# Fitting a minibinder to a Spiroplasma glyoxalase-family protein

Our target was a glyoxalase/fosfomycin resistance/dioxygenase domain-containing protein from Spiroplasma, and this sequence may be just one domain of it: MQLEDNSKQYVIVELNIQNAKKAIKFYEKALGAEIIEVLTGEKLPINNPYSLILRNKIIHAKLNFKGTLIFISDKITPRANEKCSEVRCNRSTVSVCLSLDSEWEFERLFYNLAADGEITMPISNQYWGAKLGIVEDNFGVTWTLSYKNP

The site combined a short helical stretch, several strands and neighbouring loops. Against it we had a 91-residue minibinder, which presented its fourth strand and a long helix and began as: SPSRAERIRVRVETREEGGIVTRRYIFEYSDPDIRVRMELTITLDKNDPSKLSVELIVEVEATSNKEEAEEVLADMLNEVFLAIKKAYLQR

Predicted complex (target, then binder):
Amino acid sequence: MQLEDNSKQYVIVELNIQNAKKAIKFYEKALGAEIIEVLTGEKLPINNPYSLILRNKIIHAKLNFKGTLIFISDKITPRANEKCSEVRCNRSTVSVCLSLDSEWEFERLFYNLAADGEITMPISNQYWGAKLGIVEDNFGVTWTLSYKNP
Amino acid sequence: SPSRAERIRVRVETREEGGIVTRRYIFEYSDPDIRVRMELTITLDKNDPSKLSVELIVEVEATSNKEEAEEVLADMLNEVFLAIKKAYLQR
């Protein structure tokens, strides 16, 4: 699965998140995103126990959502913090916004992203005729989904 | 009040010979109780970008403060990952 160069983007969202391997599978199911490329740390030589940590980590992954590339990479955390969801709780000043043309798709993707996550703004009708909802998924990524009748 | 990542020193050497590019990174962190050094060598063949090789050597000495040593290692490994990712994307 390779993306041709005519899909160039000037701005690409890169998600630097804990447990990126599970996140990639989650986004494939939740968004219907296509996995284009995955590079893991399994090619790193093992010369001490600290390099073993990297073997199952995602160095770089490319996903395709409706012709738009999304990058994902693992954030390496200290072993003492692996049990903590602090990465998930650290609110970002950036939200990934999805503007969808189908009410069915809008609702489906919203609740798919919310699985094991937290709905921070339930789906609601806005004064100007749009529907909007905000969810933080289980990997700490904030998604803003919107739908507006043409 | 410099962050831990700002206290990691990095030196980079680049050598290109016959279409093969070798970059050698030396990451160092040192304070009285903790010494961490990582040597990352990335080799890329411009004629075969699928041949990207990586070697990593890690040296750690910690007389105390094991938790801080683990945090230094994690920060330094994130820098190693960034260097590998940059090489991968630029190949």

All the structures and effects that follow came from computation, and none from experiment. Each trial mutated the best design up to that point, which I'll call the parent.

## Around the middle of the helix

The first trial was F81M. This phenylalanine sat on the binder's helix, among the target's L54, K57, I58, I59 and I76. Predicted binding by the variant far surpassed that of the parent. Methionine kept most of those neighbours, gave up target I58 and reached target D74. Its flexible chain probably fitted this largely hydrophobic patch better than a rigid ring. The variant became the parent.

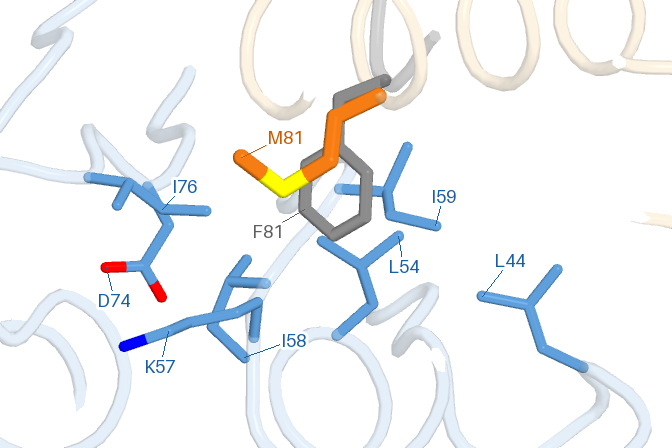
F81M near target L54, K57, I59, D74 and I76, with the old side chain gray, the new one orange and target residues blue. Only one of the repeated predictions is pictured each time, with dashes for its possible hydrogen bonds; some don't hold up in repeat predictions, and the text doesn't count them.

Next came E55T/V58F/E70F/N78Q. On the strand, E55 grazed target P45, and V58 lay against target N48 and Y50. On the helix, E70 brushed target P78 and A80, while N78 hydrogen-bonded to the backbone of target I76. Predicted affinity fell sharply, and the variant could not be placed reliably. The longer glutamine may have spoiled that hydrogen bond, but any of the mutations could have been responsible.

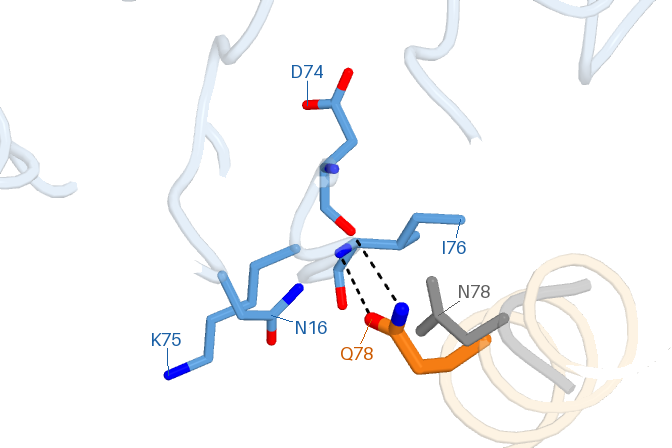
N78Q beside target D74, K75 and I76.

## The two ends of the helix

In S1G/V54A/E71F/L82A, V54 had rested on target L44 and E71 on target P78; the other two had no lasting contact. Relative to the parent, predicted binding improved. The smaller A54 only skimmed target L44 and P45, while F71 covered target P78 and A80. An aromatic ring suits a proline surface, though its contribution was not isolated. All four mutations were carried forward.

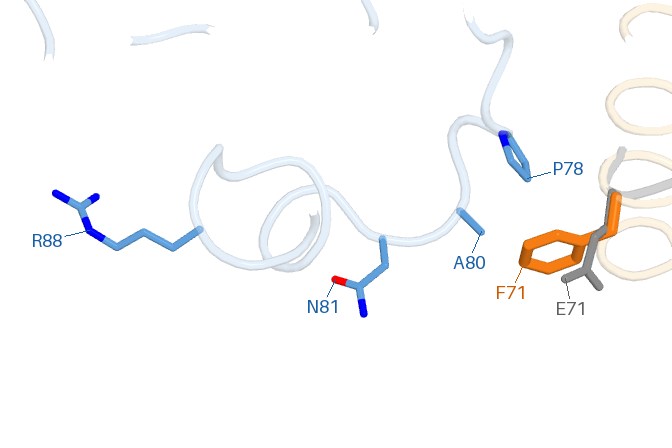
E71F with target P78, A80 and N81.

M81L/K85R/Y88H/L89F changed the helix's later turns. M81 occupied the hydrophobic patch, K85 formed a salt bridge with target E14, Y88 hydrogen-bonded to target E37, and L89 leaned on target H60. Modelled binding trailed the parent's by a wide margin. Both polar links survived, and F89 still met target H60, but L81 lacked methionine's contact with target I59. Poorer filling of the patch was one possible cause.

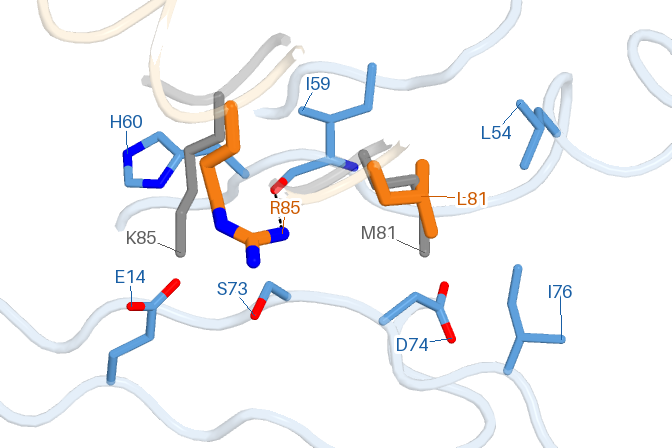
M81L and K85R among target E14, L54, I59, H60 and I76.

F71Y/V80I altered the ring over target P78 and A80, along with a valine just within reach of target L54. Predicted affinity stayed about where it was. Isoleucine made fuller contact with target L54, while tyrosine kept target P78 but lost A80. Either both changes mattered little or they cancelled, and neither was kept.

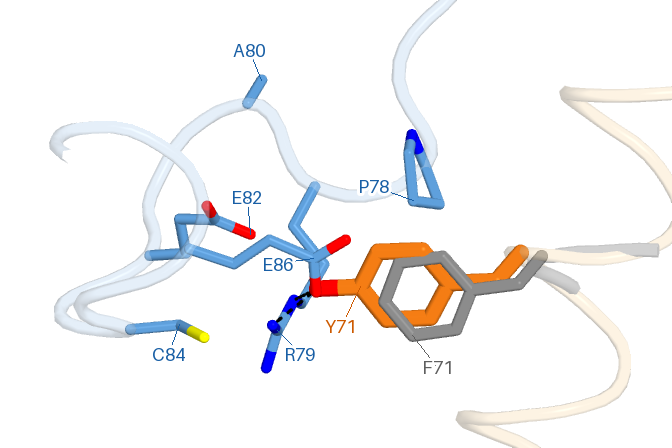
F71Y near target P78, R79 and A80.

Then came I57K/V60K/F71Y/M81I. I57 had no regular partner, V60 touched target Y50, F71 lay over target P78 and A80, and M81 sat in its patch. Computed binding was essentially unchanged. The lysines only grazed target N48 and Y50, respectively, and Y71 retained target P78. I81 lost target K57 but held L54, I59 and I76, so isoleucine seemed tolerable in this company. The parent stayed.

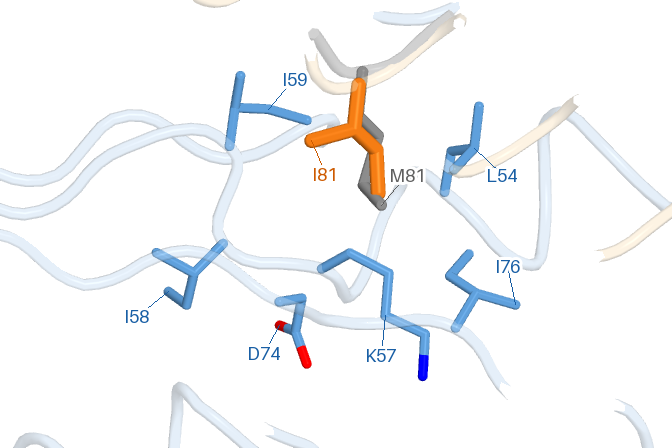
M81I amid target L54, K57, I59 and I76.

M81I/L89T paired the same replacement in the patch with a change to the leucine against target H60. Predicted binding fell far short of the parent's. I81 made the same contacts as before and T89 still reached target H60, but the binder's L77 lost target Y50. Since M81I had just been tolerated, I would suspect the smaller, more polar threonine, although the earlier accompanying mutations could have masked a cost.

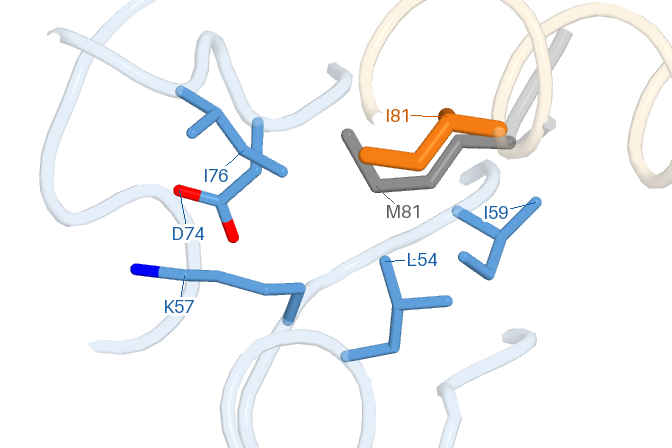
M81I facing target L54, I59 and I76.

E70V/F71T/A74D/I84R spanned much of the helix. E70 skirted the target's P78 loop and F71 lay on it, A74 nestled against target I76 and P78, and I84 touched target I59. Expected affinity dropped steeply, and no trustworthy complex emerged. Putting charges at two hydrophobic contacts was a plausible cause, as was removing the ring.

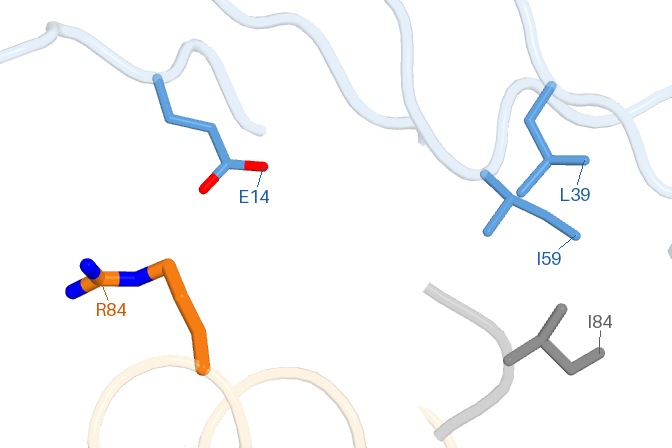
I84R, laid onto the parent's pose, near target E14, L39 and I59.

## The strand and the target's Y50

L56V/F71M changed a strand residue with a backbone hydrogen bond to target N48, plus the ring on target P78 and A80. Relative to the parent, modelled binding deteriorated. V56 lost that bond and only brushed target N47, S51 and L54, while M71 kept just target P78. The binder's L77 also left target Y50. A backbone bond needs no particular side chain, so its loss suggested that the strand had shifted.

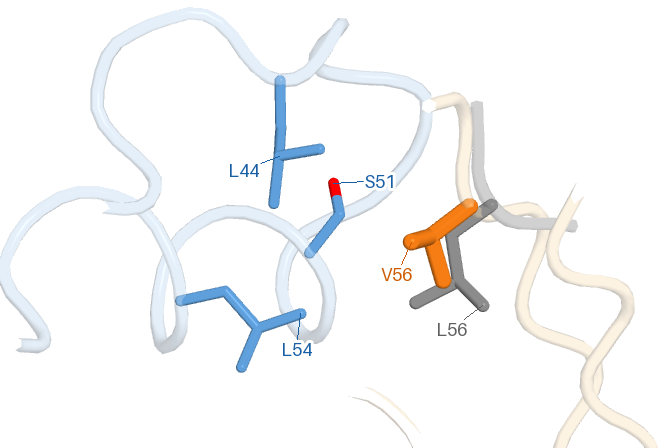
L56V with target L44, S51 and L54.

L73E, on its own, replaced a helix leucine lying against target Y50. Predicted binding resembled that of the parent. Glutamate preserved the contact and added a hydrogen bond to the tyrosine, and the binder's F71 picked up target N81. The new bond may only have repaid the cost of taking a charge partly out of water. The mutation was not retained.

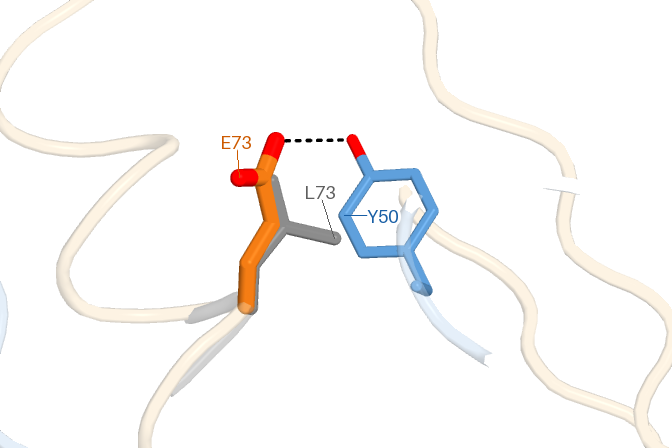
L73E next to target Y50.

V60L/L73I changed two residues touching target Y50, one from the strand and one from the helix. Computed affinity hardly moved. I73 maintained its contact, while L60, although larger than valine, only grazed the ring. Exchanging these aliphatic shapes apparently offered little, and the parent stood.

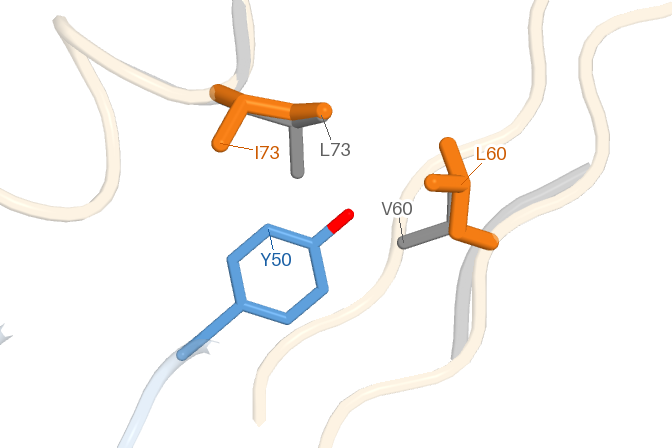
L73I and V60L around target Y50.

V60K/L89E put charges in place of the valine at target Y50 and the leucine at target H60. Predicted binding weakened. K60 made only glancing contact with the tyrosine, and E89 no longer held any target residue. V60K had already appeared in a neutral combination, so the lost leucine contact was the likelier explanation.

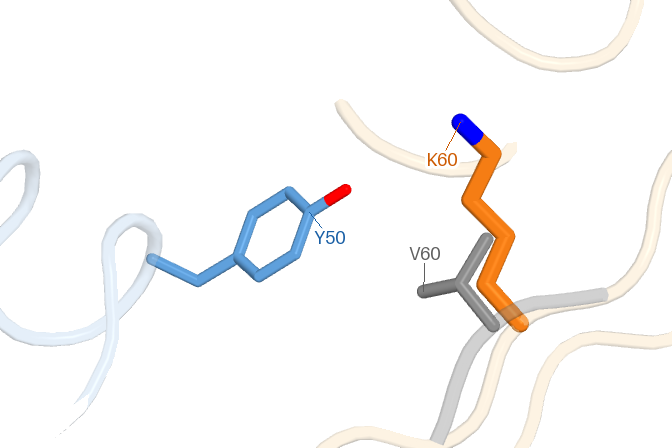
V60K alongside target Y50.

In E55F/V60K/N78M/Y88R, E55 had skimmed target L44, P45 and N47, and V60 had touched target Y50. N78 and Y88 had hydrogen-bonded to the target's I76 backbone and E37, respectively. Modelled binding lagged far behind the parent's, with no dependable placement of the binder. Methionine could not reproduce asparagine's side-chain hydrogen bond, and arginine, despite a charge suited to target E37, lacked tyrosine's ring. The blame could not be apportioned.

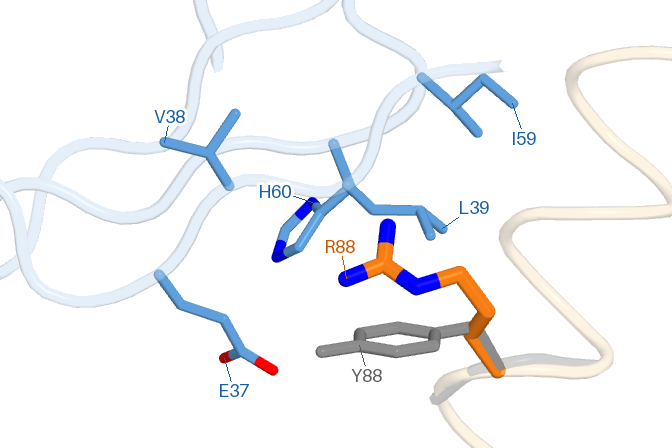
Y88R, superimposed on the parent's pose, near target E37, L39 and H60.

E55M/L73Y changed that same glutamate near target P45 and the leucine on target Y50. Predicted affinity fell a long way. M55 found no steady partner, and Y73 lay against target I53 instead. The binder's V60 and L77 both lost target Y50, and L77 also lost target L54. Despite new contacts elsewhere, this looked as though the bulky ring had displaced the helix, though E55M may have contributed.

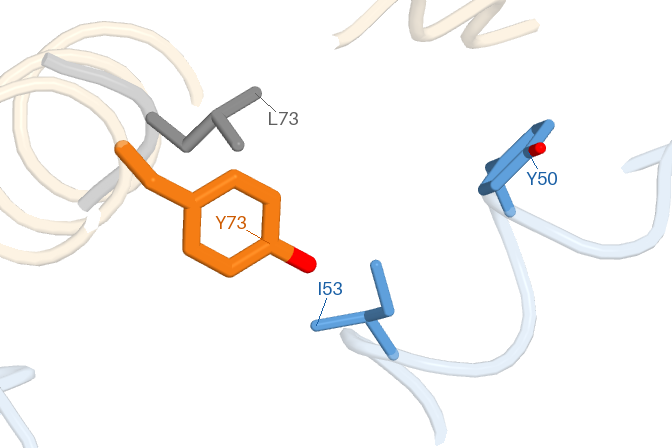
L73Y with target Y50 and I53.

## Across the helix and strand

N78H changed only the asparagine bonded to the backbone of target I76. Compared with the parent, predicted binding worsened. Histidine kept the hydrogen bond and even added contact with target K75, so the contacts did not explain the result. Perhaps the compact amide simply fitted with less strain.

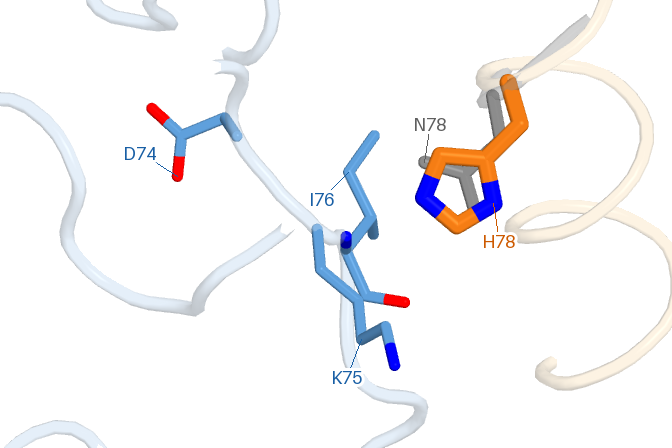
N78H against target D74, K75 and I76.

A54R/E55Q/V58I/L73R involved two residues lightly touching the target's L44 and P45, then two resting on target Y50. Expected binding trailed that of the parent. R54 lay against target L44, Q55 brushed target P45, and I58 and R73 both contacted the tyrosine. The backbone hydrogen bond to target N48 moved from the binder's L56 to I58, and L77 lost target Y50. The strand may have settled less favorably.

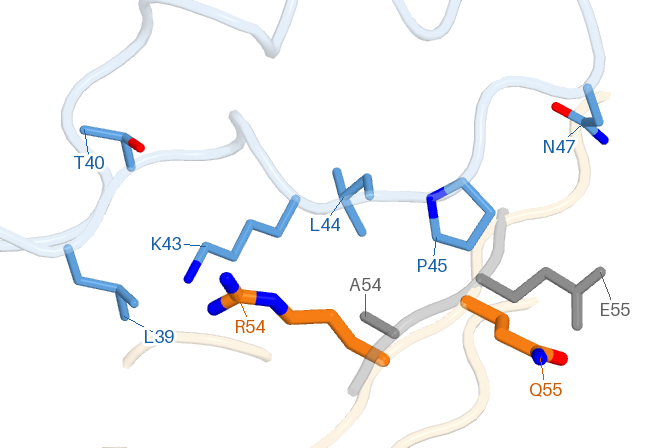
A54R and E55Q near target K43, L44, P45 and N47.

V60K/L73E replaced the valine and leucine flanking target Y50 with opposite charges. Predicted affinity rose. Both new side chains lay against the tyrosine and hydrogen-bonded to it, and the binder's M38 joined them at the ring. L73E alone had been neutral, and lysine had only grazed the tyrosine in earlier complexes. I would infer that the glutamate positioned the lysine and balanced its charge. This variant became the parent.

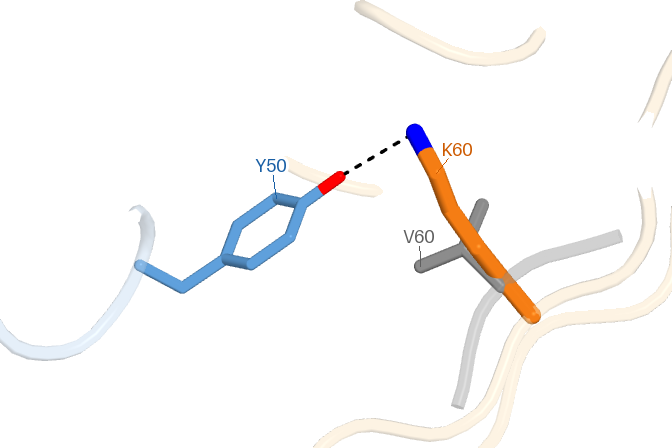
V60K beside target Y50.

E55M/N78L/M81T/K85F altered the glutamate on target P45, the asparagine bonded to target I76, the methionine in the patch and the lysine paired with target E14. Relative to the parent, computed binding deteriorated greatly, and no credible pose was found. Leucine and phenylalanine could not supply the former polar bonds, and threonine offered less hydrophobic surface, so several losses probably combined.

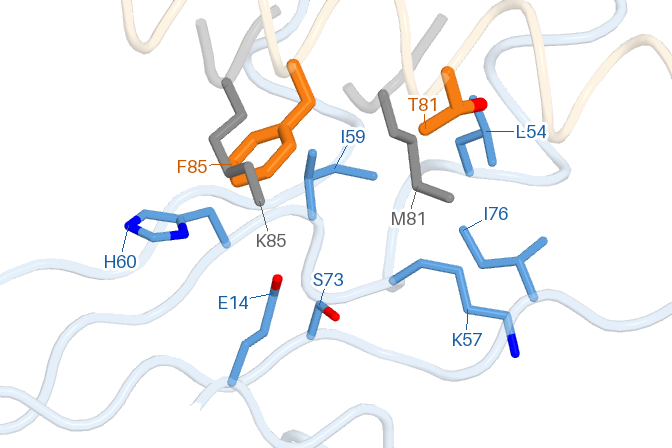
M81T and K85F among target E14, L54, I59, H60 and I76.

## The whole interface

The best design overall was the V60K/L73E variant, which also carried F81M and S1G/V54A/E71F/L82A. It had a confidently modelled interface and was predicted to bind far better than the starting design. Its sequence was: GPSRAERIRVRVETREEGGIVTRRYIFEYSDPDIRVRMELTITLDKNDPSKLSAELIVEKEATSNKEEAEFVEADMLNEVMAAIKKAYLQR

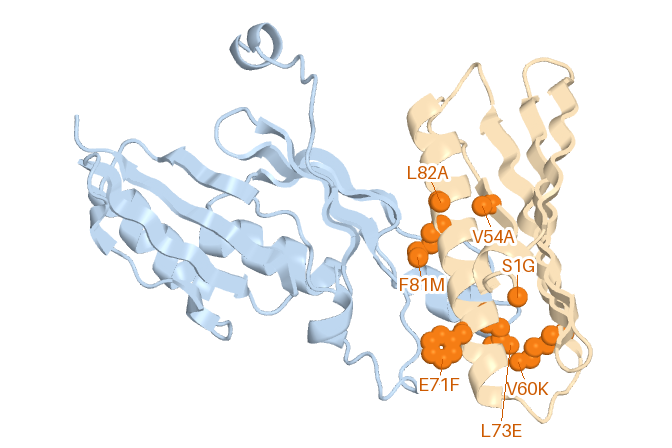
The final complex, with the target pale blue, the binder pale orange and side chains that differ from the start as orange spheres.

So what did this target want? The predictions favored a flexible hydrophobic side chain at binder position 81, against target L54, I59 and I76. Methionine there gave the only gain traced to a single mutation. Around it, the best design kept a small A74 and nonpolar L77, V80 and I84, with an aromatic ring at 71 over target P78. At target Y50, the predictions favored K60 and E73 together, alongside the binder's M38, V58 and L77.

They also favored keeping the polar links: binder N78 to the target's I76 backbone, K85 to target E14, Y88 to target E37, and the L56 backbone to target N48. Leucine remained the preferred residue at 89, against target H60.

The clearest thing to avoid was replacing N78, where even histidine lowered predicted binding. Other warnings came from combined mutations and were less certain: charges at 74 or 84, a bulky ring at 73, and replacing E55, L56 or L89. Variants in which L77 lost target Y50 consistently fared worse, so the predictions favored preserving the way the helix sat against that tyrosine.